# Ranking nanobody variants against a Klebsiella protein

The target was an OmpR/PhoB-type domain-containing protein from Klebsiella.

Target sequence: MLEEESVCHSEPTLYTIEGNIHFCPNENTLRNVIDGRTVTLLSTASECFKILIENQGRVISRDEMKELVWGKRGVIVSSNTFYQNMLNLRRGLKKVGAGKRLISTHYGKGVTIDNGLDITPIVTSVSNCSNL

Starting nanobody: QVQLQESGGGLVQAGGSLRLSCAASGSTSGIKIMGWYRQAPGKEREFVAAILSYGTTFYRDSVKGRFTISRDNAKNTVYLQMNSLKPEDTAVYYCAAYLILRRRLYEYWGQGTQVTVSS

Folding the sequences together gives this model.
């Protein structure tokens, strides 16, 4: 019974977005599984995306994002750095065929991912973590 | 847990039509994507058409306007209407289903059905 849960599948290895887009945070990749289009994001843009996904529906301010991604490692960055990472992310999503605007800008407040989007975390099963 | 059964393949003259069917059985409620892929001898398997659970469709550029994917939810069956067939459409056509259940991704494939388009 309890052996069905292992340490290795307690964290998501990827997120599915609207069924056809796979986001793999550990690889910084977006992939359209239908036709195989693939993009690699800037590692910090990928971290931003993971934060938005894990806080779906919540507006994350520019300053909060700067702290969560860069500030945690002692790096102080400009607001332009944040905007360039959002641009990298939006361009990557478009390139793999995300046809809807996934990330909304709330002028003067921050960015968010709409609660209506189908985003599902995927974890590795016990069999994928190797049968012991 | 999911079985996919293809039908409708065969031999047809260029310019002709075929309709492929893929019936899904078993635990089908978590299926997010159903689609068709094809593989000609000596080539990699390639995407042809797909339909998402909420009805959005996708097509390979070379089949747009000629092929139509549709779904009958009551029968858990996906259809590929193939019109204006060309010899380059000759391949084994595979049905595939992507299912998400309890945060796990499952991929199921049919056995394939041969489509041969003669000039």
């Amino acid at each position: 019974m309890l052996e069905e849960e292992s340490v290795c599948h307690s964290e998501p290895t990827l997120y599915t977005i609207e069924g056809n887009i796979h986001f793999c945070p550990n690889e910084n990749t977006l992939r359209n599984v239908i036709d195989g289009r693939t993009v690699t994001l800037l590692s910090t843009a990928s971290e931003c995306f993971k934060i938005l996904i894990e806080n779906q529906g919540r507006v994350i301010s520019r300053d909060e994002m700067k702290e969560l991604v860069w500030g945690k490692r002692g790096v102080i960055v400009s607001s332009n750095t944040f905007y360039q990472n959002m641009l990298n992310l939006r361009r990557g999503l478009k390139k793999v065929g995300a046809g809807k605007r996934l990330i909304s800008t709330h002028y003067g407040k921050g960015v968010t991912i709409d609660n209506g989007l189908d985003i599902t975390p995927i974890v590795t099963s016990v069999s994928n973590c190797s049968n012991l | 847990q999911v079985q996919l059964q293809e039908s409708g393949g065969g031999l047809v003259q260029a310019g002709g039509s075929l309709r492929l069917s893929c019936a899904a059985s078993g635990s089908t409620s978590g299926i997010k994507i159903m689609g068709w892929y094809r593989q000609a001898p000596g080539k990699e398997r390639e995407f042809v058409a797909a339909i998402l659970s909420y009805g959005t469709t996708f097509y390979r550029d070379s089949v747009k306007g000629r092929f139509t994917i549709s779904r009958d939810n009551a029968k858990n069956t996906v259809y590929l209407q193939m019109n204006s067939l060309k010899p380059e459409d000759t391949a084994v056509y595979y049905c595939a289903a992507y299912l998400i259940l309890r945060r796990r991704l499952y991929e199921y494939w049919g056995q394939g059905t041969q489509v041969t388009v003669s000039s």

All structures and binding effects here were computed rather than measured, so read them as predictions.

## Trial 1: R103→M

In the binder's CDR3 loop, R103 rested against target P121 and shared a backbone-to-backbone hydrogen bond with target V123. With R103→M, predicted binding was on par with the starting design, which remained the incumbent. Methionine kept both interactions and also packed against V123, suggesting that the positive charge was dispensable here.

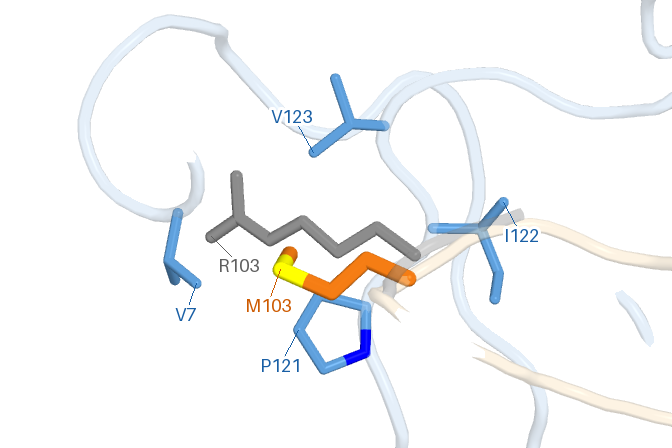
R103→M near target P121 and V123, with the old binder overlaid on the new pose, the old side chain gray, the new one orange and target residues blue. In every panel, a dashed line is a polar contact in that particular model; the description keeps to bonds found in a majority of the models.

## Trial 2: L105→F

L105→F enlarged a CDR3 residue that lay against target H22 and I122. The mutation left predicted affinity about unchanged and was not kept. Phenylalanine met the same partners as leucine, so its extra bulk apparently added little in this design.

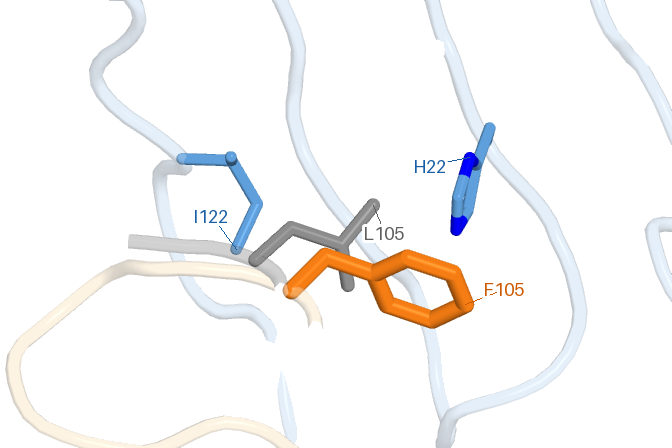
L105→F beside target H22 and I122.

## Trial 3: R103→V

R103→V put a short, branched residue where the binder's arginine met target P121 and V123. Predicted affinity decreased relative to the incumbent, which stayed. The variant could not be placed reliably on the target. Since methionine was tolerated, lost length or added branching seemed a likelier cause than lost charge.

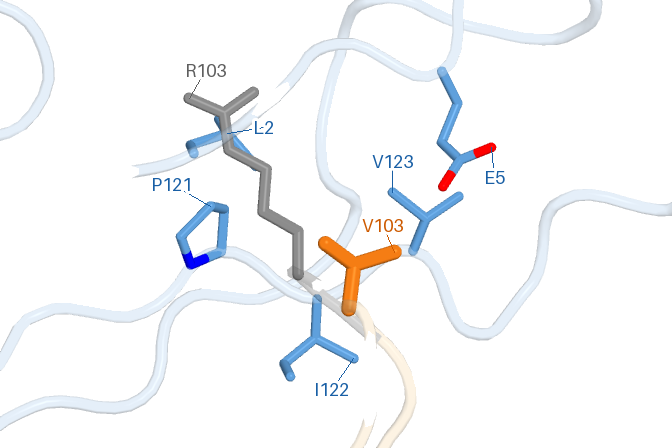
R103→V with target P121, I122 and V123.

## Trial 4: I100→Y + R103→L

This pair changed CDR3 residues I100, which sat on target strand residues T16, T120 and I122, and R103, beside target P121 and V123. The binder was predicted to be far looser than the incumbent and was dropped. Its binding geometry was uncertain. Tyrosine may have crowded the strands, but neither mutation was tested alone.

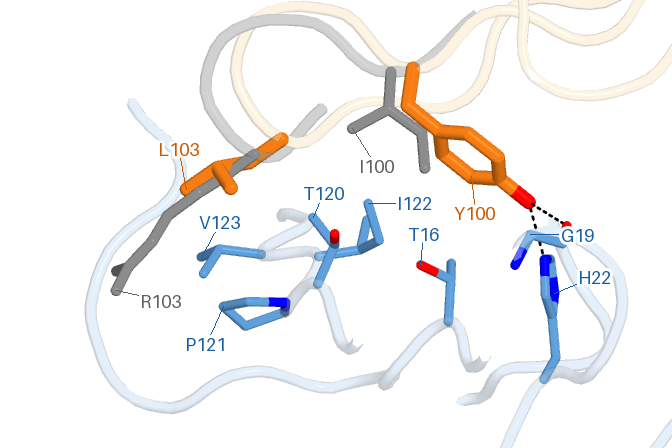
I100→Y + R103→L with target T16, T120, P121 and I122.

## Trial 5: T56→R

T56→R lengthened a CDR2 residue that had no consistent contact with the target. It raised predicted affinity, and the variant became the incumbent. Arginine hydrogen-bonded to the backbone of target G97, while binder Y54 gained packing against target E18. The long side chain probably carried a hydrogen-bond donor to a loop that threonine could not reach.

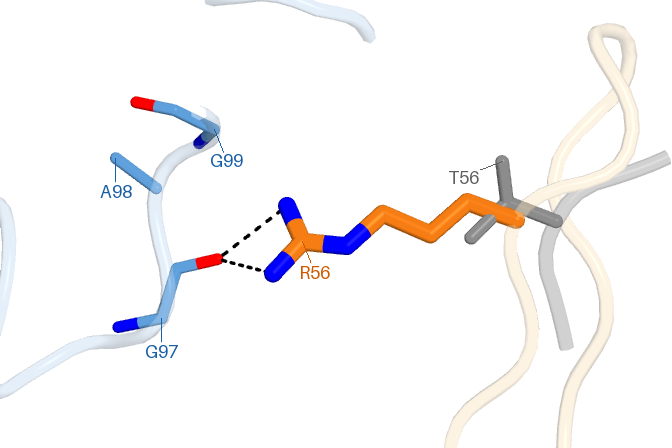
T56→R near target G97, A98 and G99.

## Trial 6: F58→S + R103→I

In CDR2, binder F58 covered target N20 and I34, while binder R103 adjoined target P121 and V123. Following F58→S + R103→I, predicted affinity fell sharply, and the incumbent stood. No dependable complex emerged. Serine may have left the hydrophobic I34 partly uncovered, and isoleucine branches near the backbone as valine does, so either could have contributed.

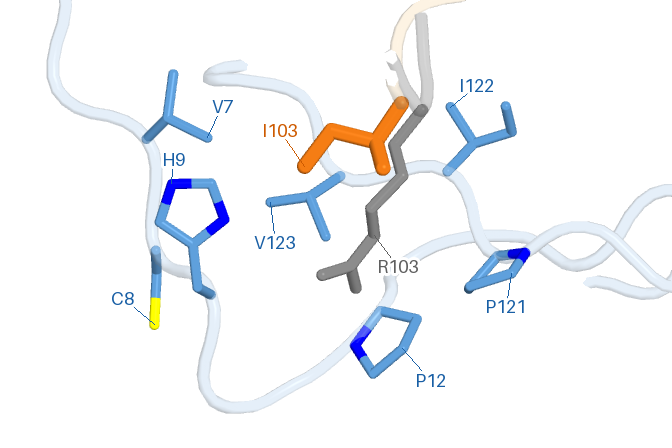
R103→I with target P121, I122 and V123.

## Trial 7: K32→S

K32→S replaced the CDR1 lysine that formed a salt bridge with target D118. The binder was expected to be looser than the incumbent, so lysine stayed. The variant's placement was unresolved, but a short, neutral serine cannot form that bridge, which plausibly explained the loss.

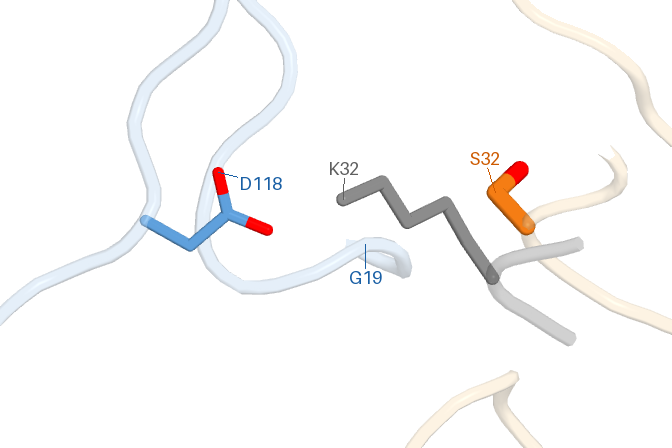
K32→S near target G19 and D118.

## Trial 8: I33→P

I33→P altered a CDR1 residue nestled against target G19, N20 and I34. It greatly lowered predicted affinity and was discarded. No trustworthy pose was available to show why. Proline restricts the backbone and lacks an amide hydrogen, so it may have distorted this part of the binder.

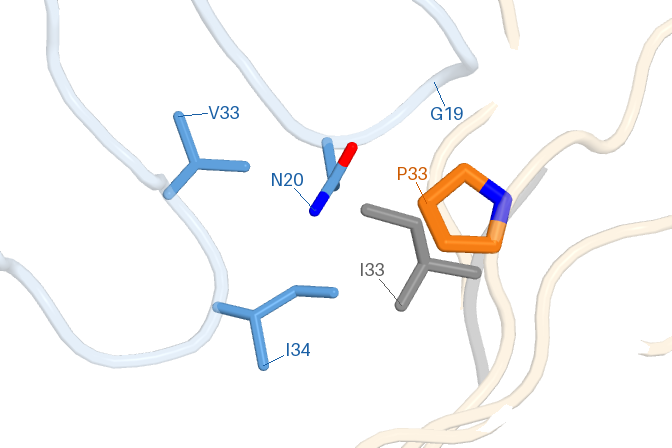
I33→P with target G19, N20 and I34.

## Trial 9: R104→L

In CDR3, binder R104 only grazed target I122 and V123. After R104→L, predicted affinity decreased, leaving the incumbent in place. Leucine packed against target V126, but the binder shifted and its L105 lost contact with target I122. The new hydrophobic contact seemed to come at the expense of the existing fit.

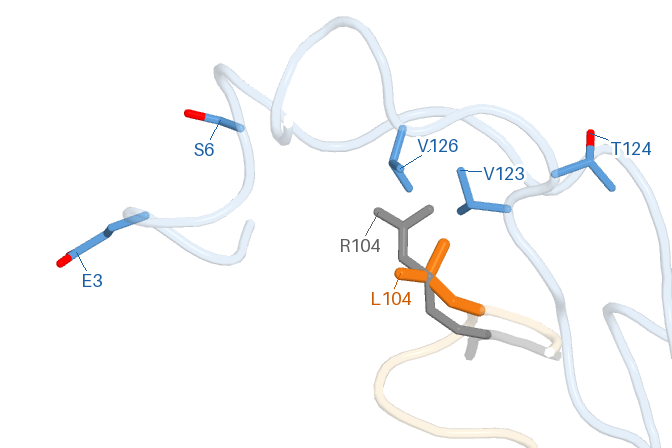
R104→L near target V123, T124 and V126.

## Trial 10: R104→Y

R104→Y put an aromatic ring in place of the same binder arginine, at the fringe of target I122 and V123. Modeled binding was looser than the incumbent's, and arginine was retained. The pose was too uncertain for contacts to explain this. Together with leucine, the result hinted that a flexible, charged residue suited this edge.

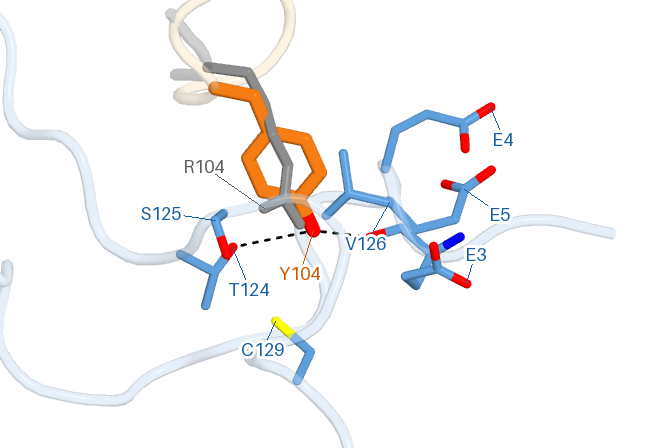
R104→Y with target T124, S125 and V126.

## Trial 11: Y54→K

Y54→K replaced a CDR2 tyrosine that leaned against target E18. The change raised predicted affinity and joined R56 in the new incumbent. Lysine formed a salt bridge with E18 and a hydrogen bond to the backbone of target G116. A positive charge probably complemented this acidic loop residue better than an aromatic ring did.

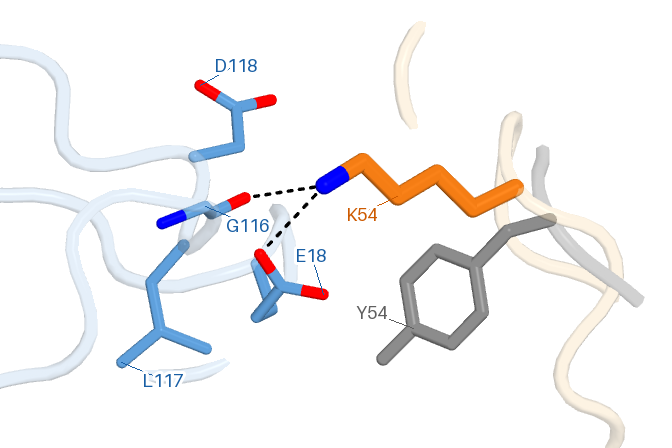
Y54→K near target E18 and G116.

## Trial 12: K54→Y + L101→I

Binder K54 engaged target E18 and G116, whereas binder L101, in CDR3, had no regular partner on the target. Predicted affinity following K54→Y + L101→I fell below the incumbent's, and neither mutation was kept. Tyrosine hydrogen-bonded to the E18 backbone, and isoleucine made no lasting contact. Given trial 11, the lost salt bridge was the likely cause, though an effect of L101→I could not be excluded.

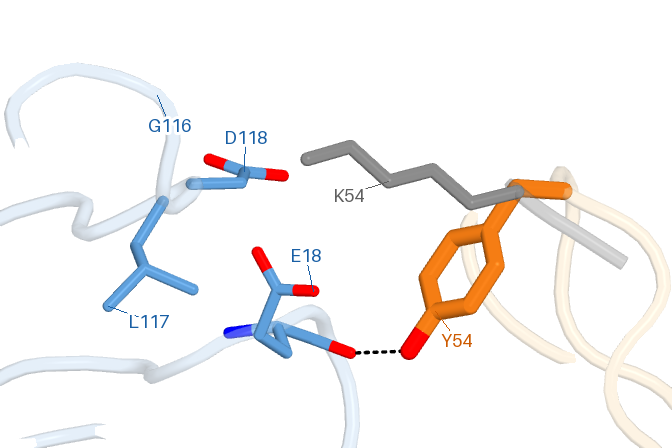
K54→Y near target E18 and G116.

## Trial 13: L52→T

L52→T shortened a CDR2 residue that packed against target N20. The binder was predicted to be looser than the incumbent and was set aside. Threonine merely brushed target E18, and binder K54 gained packing there. That apparently did not make up for losing leucine's coverage of N20.

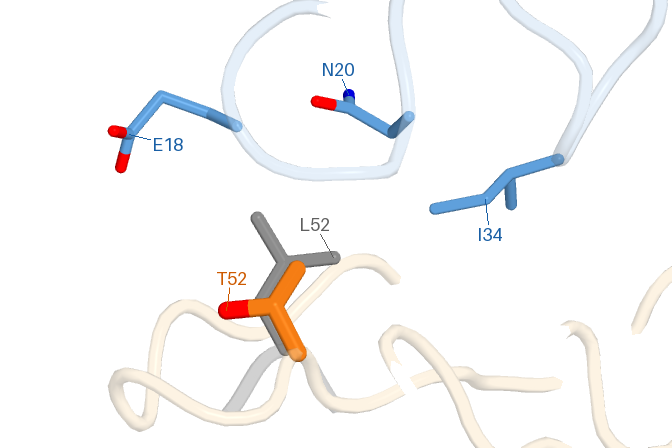
L52→T with target E18, N20 and I34.

## Trial 14: K32→D + R104→Y

These mutations replaced binder K32, the salt-bridge partner of target D118, and binder R104, which skimmed target I122 through S125. Together they lowered predicted affinity steeply, and the incumbent held. No clear binding mode emerged. Aspartate could repel D118, which would fit a larger loss than R104→Y alone had caused in an earlier design.

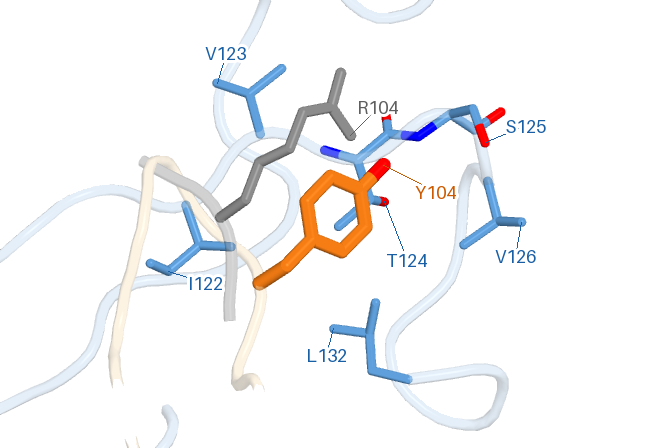
R104→Y near target I122 through V126, with the variant overlaid on the earlier design's pose.

## Trial 15: I33→L + R103→G

Binder I33 touched target G19, N20 and I34, and binder R103 met target P121 and V123. With I33→L + R103→G, predicted affinity decreased, so the incumbent remained. Leucine kept N20 and I34 but lost G19. Glycine lost P121 yet preserved the backbone hydrogen bond to V123, which needs no side chain. Reduced packing at either site, or glycine's flexibility, could have been responsible.

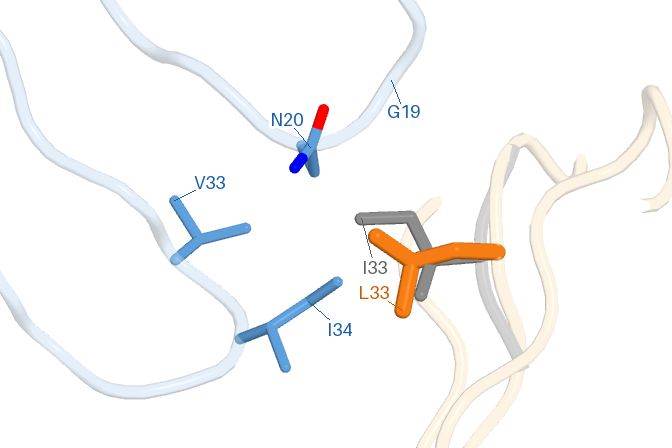
I33→L with target G19, N20 and I34.

## Trial 16: I33→F + L105→F

Phenylalanines replaced binder I33, against target G19, N20 and I34, and binder L105, against target H22 and I122. The resulting binder was predicted to be tighter and became the incumbent.

Binder F33 packed against target N20, V33 and I34, while binder F105 added target L14 and L132 to leucine's contacts. Elsewhere, binder K32 gained packing with target G19, and binder Y98 hydrogen-bonded to target H22 and touched target V33. The larger rings may have filled out the hydrophobic interface, though this trial alone could not divide the credit.

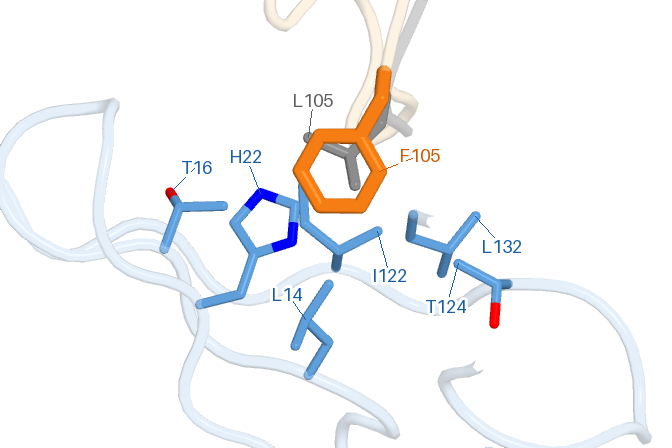
L105→F among target L14, H22, I122 and L132.

## Trial 17: F33→I

F33→I removed the binder's ring from target N20, V33 and I34 while leaving its F105 in place. This lowered predicted affinity, so F33 stayed. Isoleucine touched target G19 instead of V33. Binder Y98 also lost its hydrogen bond to target H22, and binder F105 lost target L14 and I122. F33 therefore appeared to support contacts beyond its own, perhaps explaining why L105→F alone had made little difference.

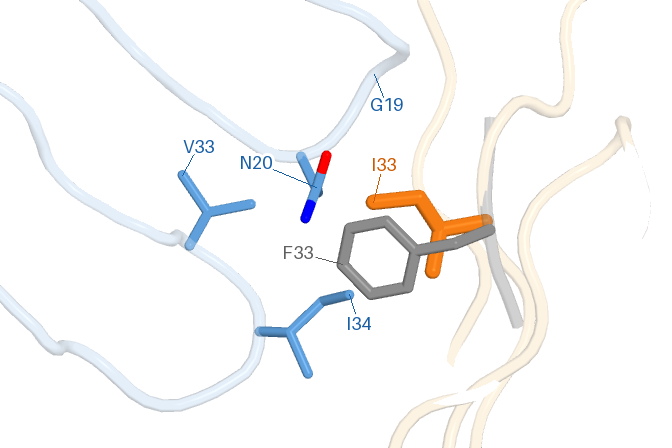
F33→I with target G19, N20, V33 and I34.

## Trial 18: K32→Y

Binder K32 lay against target G19 and formed a salt bridge with target D118. Following K32→Y, predicted affinity dropped far below the incumbent's, and the mutation was rejected. Tyrosine packed against target E18, G19 and D118 and hydrogen-bonded to D118. Those contacts apparently could not replace the charge pairing, consistent with the serine and aspartate variants.

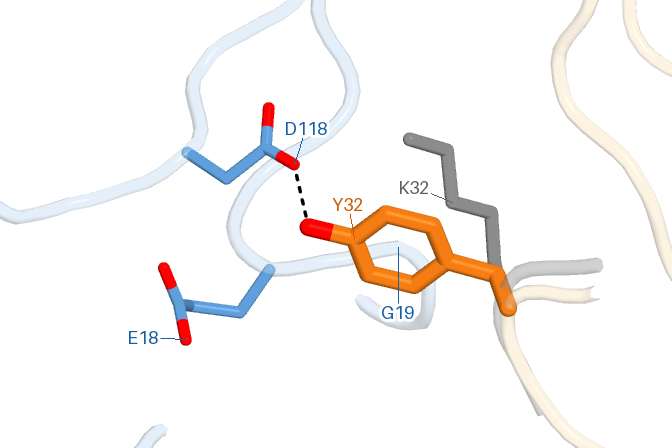
K32→Y near target E18, G19 and D118.

## The top-ranked design

The best design in the series came from trial 16 and carried I33→F + Y54→K + T56→R + L105→F. It was predicted to bind far better than the starting nanobody, and its interface was modeled with confidence.

Final nanobody: QVQLQESGGGLVQAGGSLRLSCAASGSTSGIKFMGWYRQAPGKEREFVAAILSKGRTFYRDSVKGRFTISRDNAKNTVYLQMNSLKPEDTAVYYCAAYLILRRRFYEYWGQGTQVTVSS

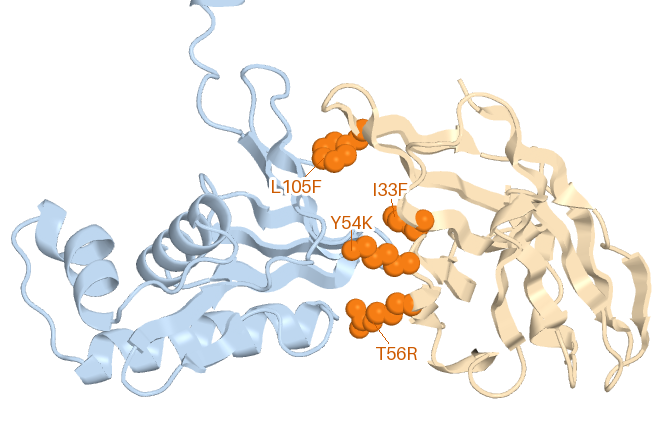
The final complex, with the target pale blue, the binder pale orange and side chains that differ from the start as orange spheres.

## What this target wants from a binder

The predictions favor long, positively charged side chains facing the target's loops. Binder K32 paired with target D118, binder K54 paired with target E18, and binder R56 reached the backbone of target G97.

They also favor hydrophobic coverage of two patches. Binder F33, F47, A50 and F58 surrounded target I34, whose backbone hydrogen-bonded to binder Y37, while binder L52 covered target N20. In CDR3, I100 met target T16 and I122, and F105 met target L14, H22, I122 and L132. Binder Y98 linked the patches through target V33 and H22. Phenylalanine at binder position 105 fared best alongside F33. Toward the edge, the binder did best with a long, flexible residue at 103, either arginine or methionine, and with arginine at 104.

The predictions argue against removing the binder's positive charge at 32 or 54, and against proline at 33, threonine at 52, valine at 103, and leucine or tyrosine at 104. Serine at 58 and tyrosine at 100 also warrant caution, although each was tested only alongside another mutation.